Designing a minibinder against a pentatricopeptide repeat-containing protein

The target is a pentatricopeptide repeat-containing protein from Pentapetalae.

Target sequence: MISIFAKNKMYDRAHEMLHLIHESGLQPDLITYNSLMDMYARGGECWKAEEILKGLQKAGGKTDLVSYNTVIKGFCRKGLMQEAIRILSEMTTRGIRPCIVTYNTFVTGYAGQGMFTEVDDVISYMMQHNCRPNELTYKIVVDGYCKVKKYREALEFLSKIKEMDKSFDDQSVQRLIFLVRDHM

Starting binder sequence: SMSPSALIRYLRREKRDVMRQLGASEEEIRAFFARARREARAAAEDSDSDDERKEKLIFMLQRLIIQYIADA

A model of the two together, with the target as the first chain:
């Protein structure tokens, strides 16, 4: 197993390679910067991922939906939900609309912490903003309940999907019910 | 500043070192570079010049290094 210090050195090596390429007169594209942000975010270095995002904006560079979703994911994985909300606010202020990946990332973060009231709030919010939940959205919620062995609450949630989301496919609901019962 | 050819040699060296430190065998390293050459050749078929080809290879190698570290 590689230690956290050895991993951090490898992250910094990759970041230094980008600086060397840039100093040599080449222009790294947003895809490359987004990959670097993703590396840091997945490695638990969410503040470093944000630092790269802010650095791009300060230099007048473009940042996009993937840039913001990557930083939001980093904060959500660390349980830093207020910071993730701050980044969401910045994203919308700059005219970039959240998408299904954005909202599912928040649902994952809240469900992973057992914060199911906040999960319900995100689902209501995304519907109000013309982003309908998909099967993955509801699976994330169900998996969150099952992780803490709240199987009855998961089934109760699923029974209410038709009231919350009238167009959601009945076969998808049945698949999710089966997943819950398979854990019981 | 480094020339494109020098950057390519540098990035290949860095990738090998990263792979070794993360426990890759020499066979895995050799397989990686065989794949990278195939992908670089495919990308180069869309390139208008040798300089453009080298630039595409540089960024492909860097993204592959980043991805390898992120997946570890």
């Amino acid at each position: 197993m590689i230690s956290i210090f050895a991993k951090n050195k490898m992250y910094d090596r990759a970041h230094e390679m980008l600086h060397l390429i840039h100093e040599s007169g080449l222009q790294p594209d947003l895809i490359t910067y987004n990959s670097l942000m993703d590396m840091y975010a997945r490695g638990g270095e969410c503040w470093k991922a944000e630092e790269i995002l802010k650095g791009l904006q300060k230099a007048g560079g473009k940042t996009d939906l993937v840039s913001y979703n990557t930083v939001i994911k980093g904060f959500c994985r660390k349980g830093l939900m207020q910071e993730a909300i701050r980044i969401l606010s910045e994203m919308t202020t700059r005219g970039i609309r959240p998408c299904i990946v954005t909202y599912n990332t928040f649902v994952t973060g809240y469900a992973g912490q057992g914060m199911f009231t906040e999960v319900d709030d995100v689902i209501s919010y995304m519907m109000q903003h013309n982003c309908r939940p998909n099967e993955l959205t509801y699976k994330i919620v169900v998996d969150g309940y099952c992780k803490v062995k709240k199987y009855r609450e998961a089934l109760e949630f699923l029974s209410k999907i038709k009231e919350m989301d009238k167009s959601f496919d009945d076969q998808s609901v049945q698949r999710l019910i089966f997943l819950v019962r398979d854990h019981m | 500043s480094m020339s494109p050819s020098a950057l390519i040699r540098y990035l290949r060296r860095e990738k090998r070192d990263v792979m070794r430190q993360l426990g890759a065998s020499e066979e895995e390293i050799r397989a990686f570079f065989a794949r990278a050459r195939r992908e670089a050749r495919a990308a180069a078929e869309d390139s208008d010049s040798d300089d453009e080809r080298k630039e595409k290879l540089i960024f492909m190698l860097q993204r592959l290094i980043i991805q390898y570290i992120a997946d570890a």

Every structure here is computed, and every binding outcome is a prediction drawn from those structures rather than a measurement.

The first design changes binder glutamine 67 to leucine and alanine 70 to arginine. In helix 3, Gln67 grazes target Arg42 and Ala70 rests on target Met39. In which direction, if any, does binding move?

Prediction: Sharply downward, with no reliable pose. Arg70 may crowd target Met39 or repel target Arg42, though either replacement could be responsible. The starting binder remains the running best.

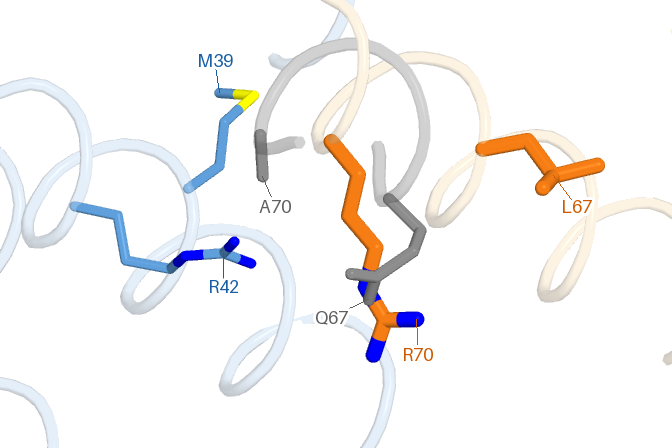
Alanine 70 to arginine and glutamine 67 to leucine, overlaid on the earlier pose, with old side chains gray, new ones orange, and target Met39 and Arg42 blue. These views use one predicted model apiece and draw its polar contacts as dashes; only those that persist from model to model count as bonds in the text.

Binder Leu11, in helix 1, lies against target Met17 and Ile21, while the terminal Ala72 makes a backbone hydrogen bond to target Lys7. Is changing leucine 11 to phenylalanine and alanine 72 to tryptophan an upgrade?

Prediction: No, a large downgrade, and the binder's placement becomes uncertain. One or both aromatic side chains may be too bulky to fit.

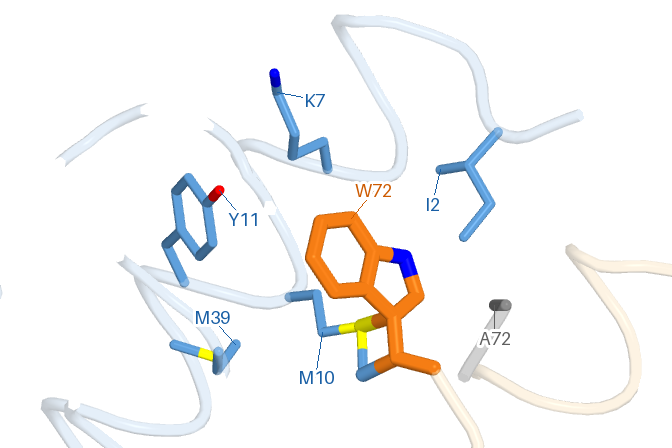
Alanine 72 to tryptophan, with target Lys7, Met10 and Tyr11.

In helix 3, binder Phe59 covers target Ile21, Leu26, Gln27 and Pro28, and Gln67 brushes target Arg42. Suppose a design changes phenylalanine 59 to glutamine and glutamine 67 to tyrosine. Would that improve binding?

Prediction: No, binding is far worse, with no dependable pose. Polar glutamine probably cannot stand in for a ring on this largely nonpolar patch, although Tyr67 may contribute.

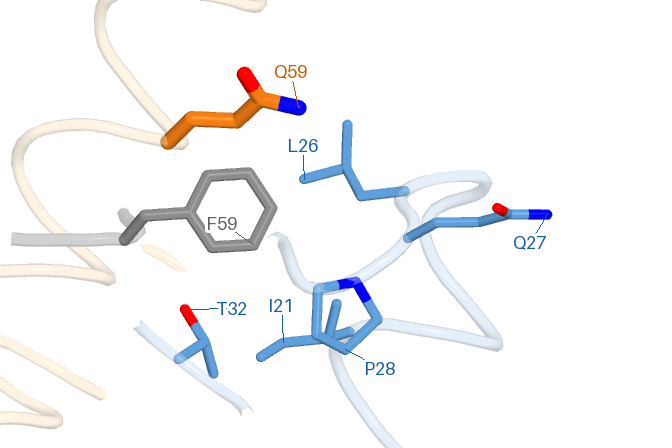
Phenylalanine 59 to glutamine, with target Ile21, Leu26, Gln27 and Pro28.

The next design changes leucine 7 to alanine in helix 1 and isoleucine 69 to alanine in helix 3. Leu7 touches target Leu20 and Ile21, and Ile69 touches target Met10, Tyr11 and Met39. Does it bind better or worse than the running best?

Prediction: Much worse, and no clear binding arrangement emerges. Shortening both side chains likely removes hydrophobic packing at both ends of the interface.

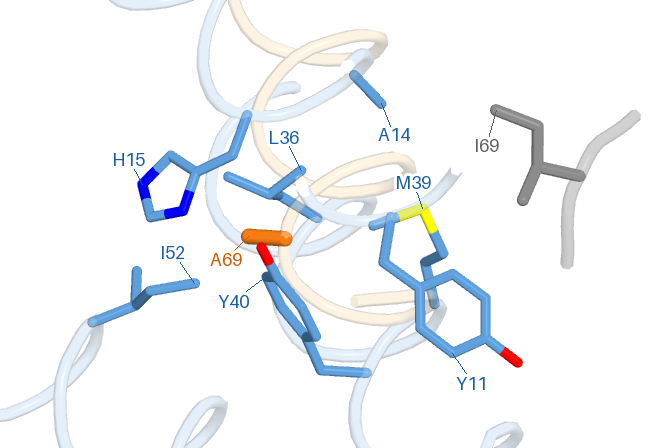
Isoleucine 69 to alanine, overlaid on the earlier pose, with target Tyr11, Leu36 and Met39.

Binder Arg63, in helix 3, forms a salt bridge with target Asp29 and a hydrogen bond to target Thr32, while Ala70 meets target Met39. Is changing arginine 63 to lysine and alanine 70 to glycine favourable or unfavourable?

Prediction: Strongly unfavourable, leaving the pose unresolved. Lysine keeps the charge but offers fewer hydrogen bonds, and glycine loses a methyl group and can loosen a helix. Either might explain the drop.

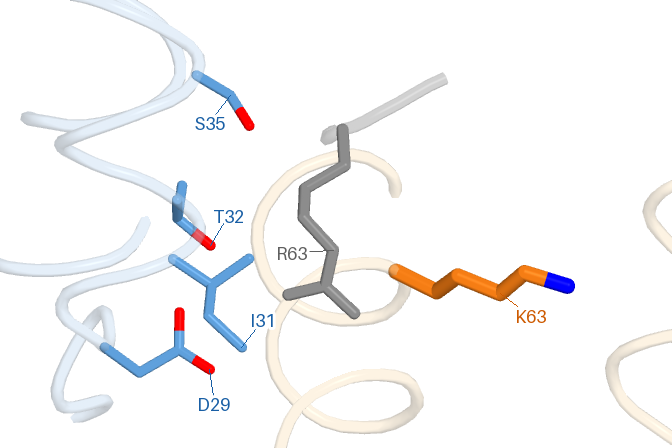
Arginine 63 to lysine, overlaid on the earlier pose, with target Asp29 and Thr32.

Binder Tyr10, in helix 1, leans on target Met17 and Leu20. Ile66, in helix 3, sits against target Ser35, Leu36 and Met39. Is changing tyrosine 10 to arginine and isoleucine 66 to alanine an upgrade over the running best?

Prediction: No, a major downgrade, without a trustworthy pose. Alanine may leave a gap where isoleucine packs, though this design alone cannot separate the two replacements.

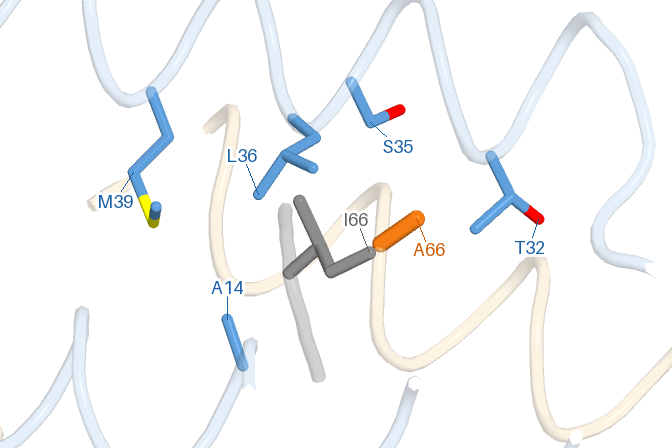
Isoleucine 66 to alanine, with target Ser35, Leu36 and Met39.

Another design changes leucine 22 to tyrosine and glutamine 67 to tyrosine. Leu22, in helix 1, contacts target Ile2, and Gln67 just reaches target Arg42. Which way, if any, does binding shift?

Prediction: Steeply downward, and the binder cannot be placed with confidence. Tyr22 may be too large for its site. Tyr67 also appears in an earlier poor design, but is not tested alone.

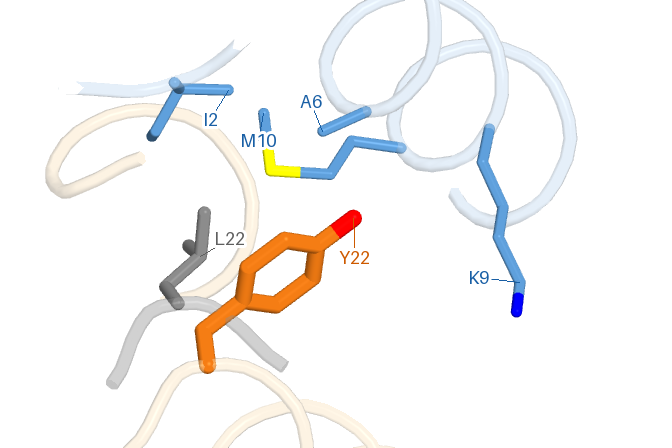
Leucine 22 to tyrosine, with target Ile2, Ala6 and Met10.

Consider tyrosine 10 to arginine with isoleucine 66 to leucine. As before, Tyr10 touches target Met17 and Leu20, and Ile66 touches target Ser35, Leu36 and Met39. Is this an upgrade?

Prediction: Yes, and both replacements enter the running best. Leu66 keeps the same partners, while Arg10 retains only target Met17. Binder Glu14 shifts its packing from target Met17 to Arg13, and binder Met2 loses its contacts with target Leu20 and Ser24. The Ala66 design also carries Arg10, so leucine clearly outperforms alanine here, probably by filling more space. The gain over the start could come from either replacement.

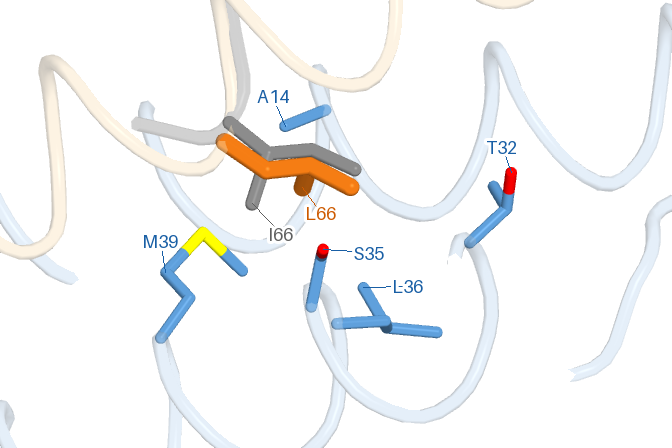
Isoleucine 66 to leucine, with target Ser35, Leu36 and Met39.

Binder Phe59 still covers target Ile21 and the loop from Leu26 to Pro28, and Ala70 now touches target Met39 and Arg42. Suppose a design changes phenylalanine 59 to tryptophan and alanine 70 to leucine. Would binding benefit?

Prediction: No, it falls a long way, with no convincing pose. Both replacements add hydrophobic bulk, suggesting that at least one site has little spare room.

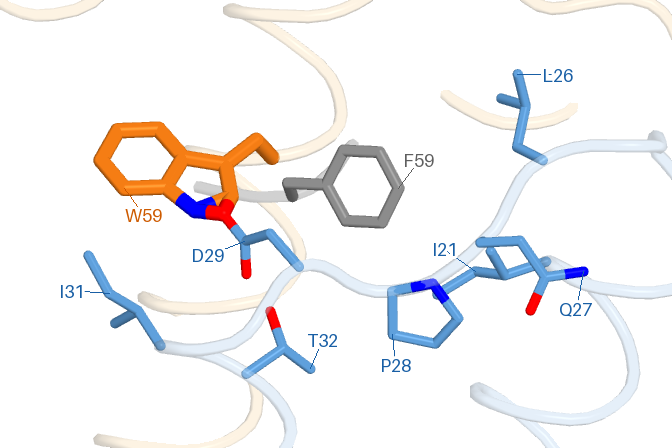
Phenylalanine 59 to tryptophan, with target Ile21, Leu26, Gln27 and Pro28.

Binder Arg12 and Lys15, both in helix 1, make no consistent contact with the target. With arginine 12 to glutamine and lysine 15 to isoleucine, is binding better or worse than in the running best?

Prediction: Better, and both replacements are carried forward. Ile15 reaches target Met17. Binder Arg10 moves from target Met17 to Leu20, binder Glu14 returns its packing from target Arg13 to Met17, and binder Asp17 gains packing against target Arg13. Extra nonpolar cover for the methionine is a plausible cause, though Gln12 may also help by reducing positive charge.

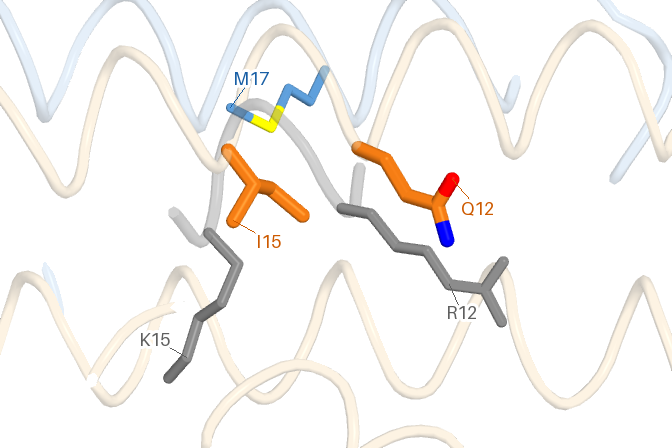
Lysine 15 to isoleucine and arginine 12 to glutamine, with target Met17.

Neither binder Pro4, in helix 1, nor Asp51, in helix 3, holds a lasting target contact. Is changing proline 4 to asparagine and aspartate 51 to glutamate favourable or unfavourable?

Prediction: Neither; it looks neutral, and the running best stands. Asn4 only skims target Leu26 and Glu51 finds no regular partner, so both positions seem peripheral.

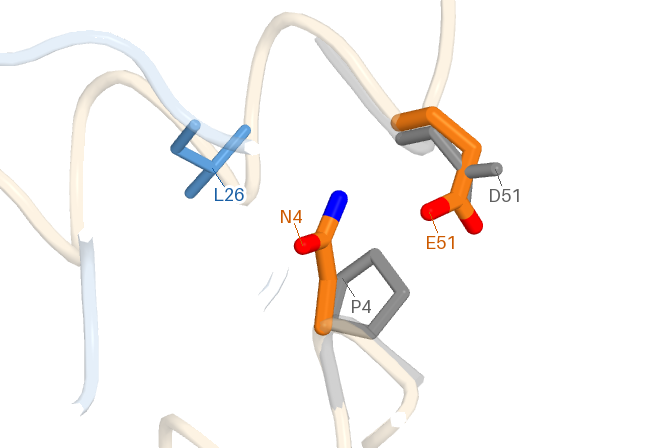
Proline 4 to asparagine and aspartate 51 to glutamate, with target Leu26.

In helix 1, binder Asp17 lies against target Arg13 and forms a salt bridge with it, while Gln21 touches target Met10. Is changing aspartate 17 to serine and glutamine 21 to arginine an upgrade over the running best?

Prediction: No, a sideways move, and it is not kept. Ser17 hydrogen bonds to target Arg13. Arg21 still touches target Met10 but brings a like charge near that arginine. This edge may be exposed enough to tolerate the altered charges.

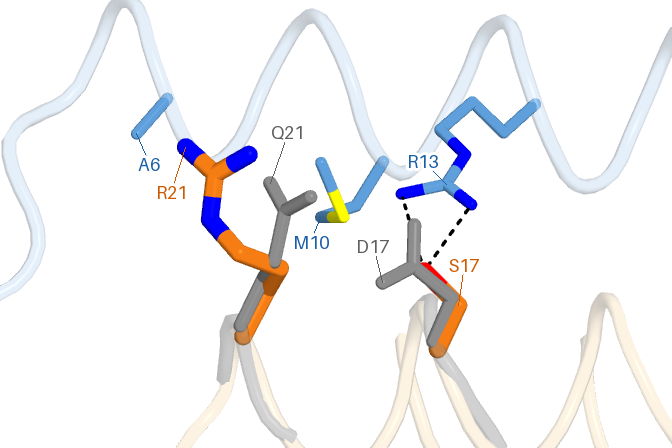
Glutamine 21 to arginine and aspartate 17 to serine, with target Met10 and Arg13.

Binder Arg10 now rests on target Leu20, and Leu66 on target Ser35, Leu36 and Met39. For arginine 10 to leucine with leucine 66 to tryptophan, what is the direction of any change in binding?

Prediction: Far downward. Leu10 keeps target Leu20. Trp66 retains the old partners, adds target Ala14, Leu18 and Thr32, and hydrogen bonds to the Ala14 backbone. Binder Arg63 gains target Ser35, while binder Gln62 loses its packing against target Leu18. The added contacts do not explain the loss, though the large ring may crowd its neighbours.

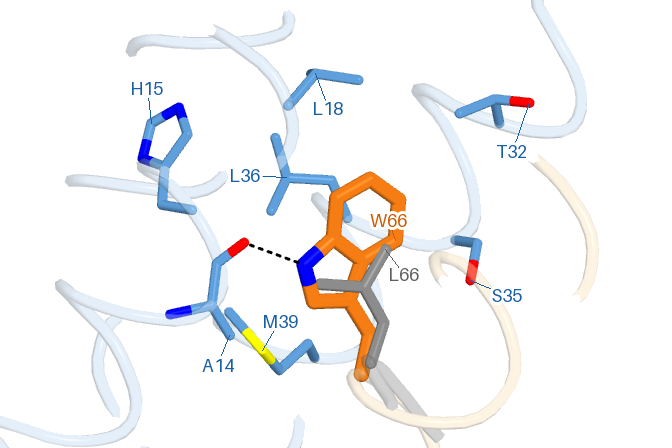
Leucine 66 to tryptophan, with target Ala14, Leu18, Leu36 and Met39.

Binder Leu11 sits against target Met17 and Ile21, and Leu22 against target Ile2 and Met10. Is changing leucine 11 to glutamate and leucine 22 to lysine an upgrade?

Prediction: No, a severe downgrade, with the pose in doubt. The likely cost is placing charges against nonpolar surfaces that cannot compensate for their lost water.

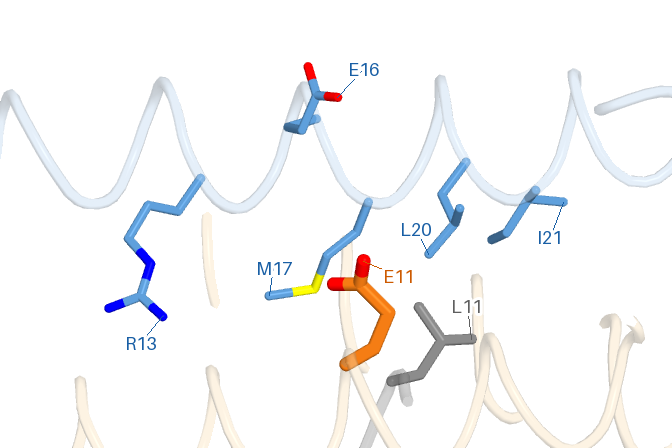
Leucine 11 to glutamate, overlaid on the earlier pose, with target Met17 and Ile21.

Suppose a design changes leucine 7 to arginine and arginine 10 to lysine. Both old residues touch target Leu20, and Leu7 also meets target Ile21. Would that improve binding?

Prediction: No, binding drops greatly, and no settled pose appears. As with Ala7, losing the leucine's hydrophobic packing is a reasonable explanation, although Lys10 may share the blame.

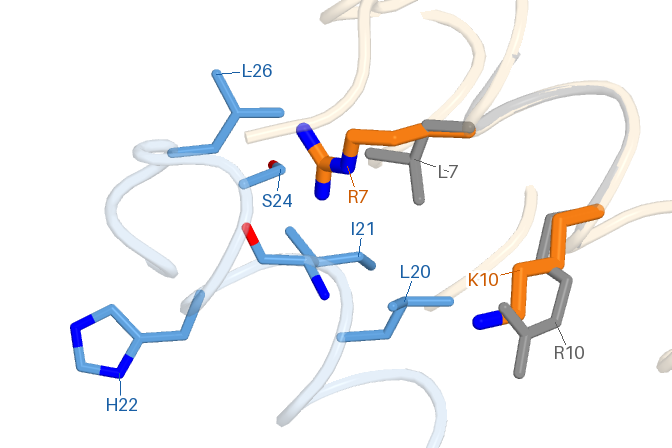
Leucine 7 to arginine and arginine 10 to lysine, overlaid on the earlier pose, with target Leu20 and Ile21.

Binder Asp17 forms a salt bridge with target Arg13, as Asp71 in helix 3 does with target Arg42. With aspartate 17 to glutamate and aspartate 71 to alanine, is binding better or worse than in the running best?

Prediction: Worse. Glu17 keeps its salt bridge but loses packing, and Ala71 scarcely reaches target Arg42. The lost charge pair at position 71 is the likelier cause, since an earlier design tolerates serine at 17.

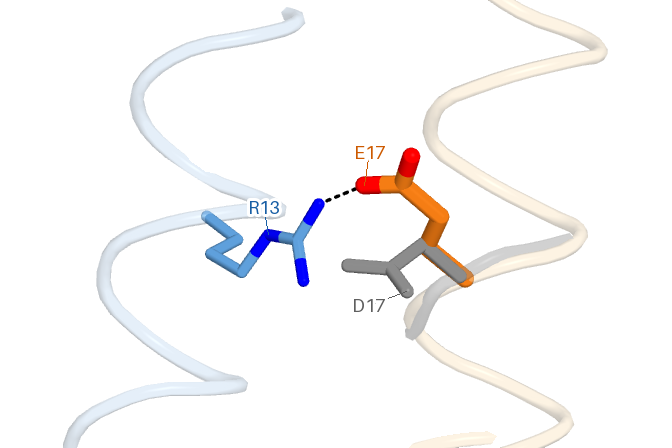
Aspartate 17 to glutamate, with target Arg13.

The best design overall carries tyrosine 10 to arginine, arginine 12 to glutamine, lysine 15 to isoleucine and isoleucine 66 to leucine. Its interface is modelled with confidence, and its predicted binding is far better than the start's.

Final binder sequence: SMSPSALIRRLQREIRDVMRQLGASEEEIRAFFARARREARAAAEDSDSDDERKEKLIFMLQRLILQYIADA

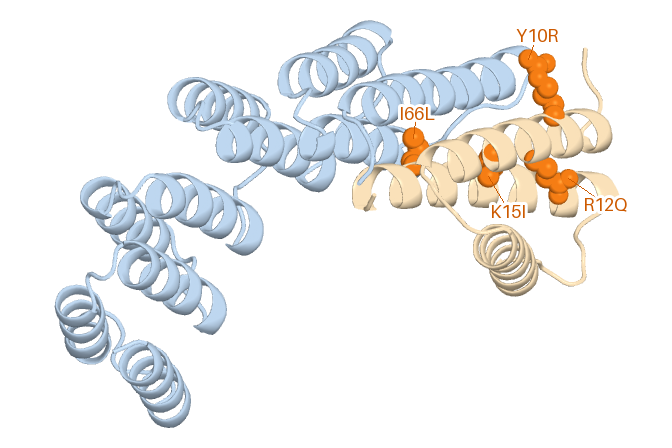
The final complex, with the target pale blue, the binder pale orange and side chains that differ from the start as orange spheres.

The predictions favor closely fitted nonpolar side chains on two binder helices. In helix 1, Leu7, Leu11 and Ile15 cover the target's Met17, Leu20 and Ile21, and Leu22 meets target Ile2 and Met10. In helix 3, Phe59 covers the target loop around Leu26, while Leu66, Ile69 and a small Ala70 gather around target Met39.

Polar contacts complete the modelled interface. Binder Gln62 hydrogen bonds to the target backbone at Ala14 and Leu18, binder Glu14 and Asp17 pair with target Arg13, and binder Asp71 pairs with target Arg42. The charge at 71 appears more worth keeping than that at 17.

Because replacements come in pairs, most single-position lessons are inferences. With that caution, the predictions favor avoiding charges at binder positions 7, 11 and 22, alanine at 7, 66 and 69, tryptophan at 59 and 66, and a polar side chain at 59.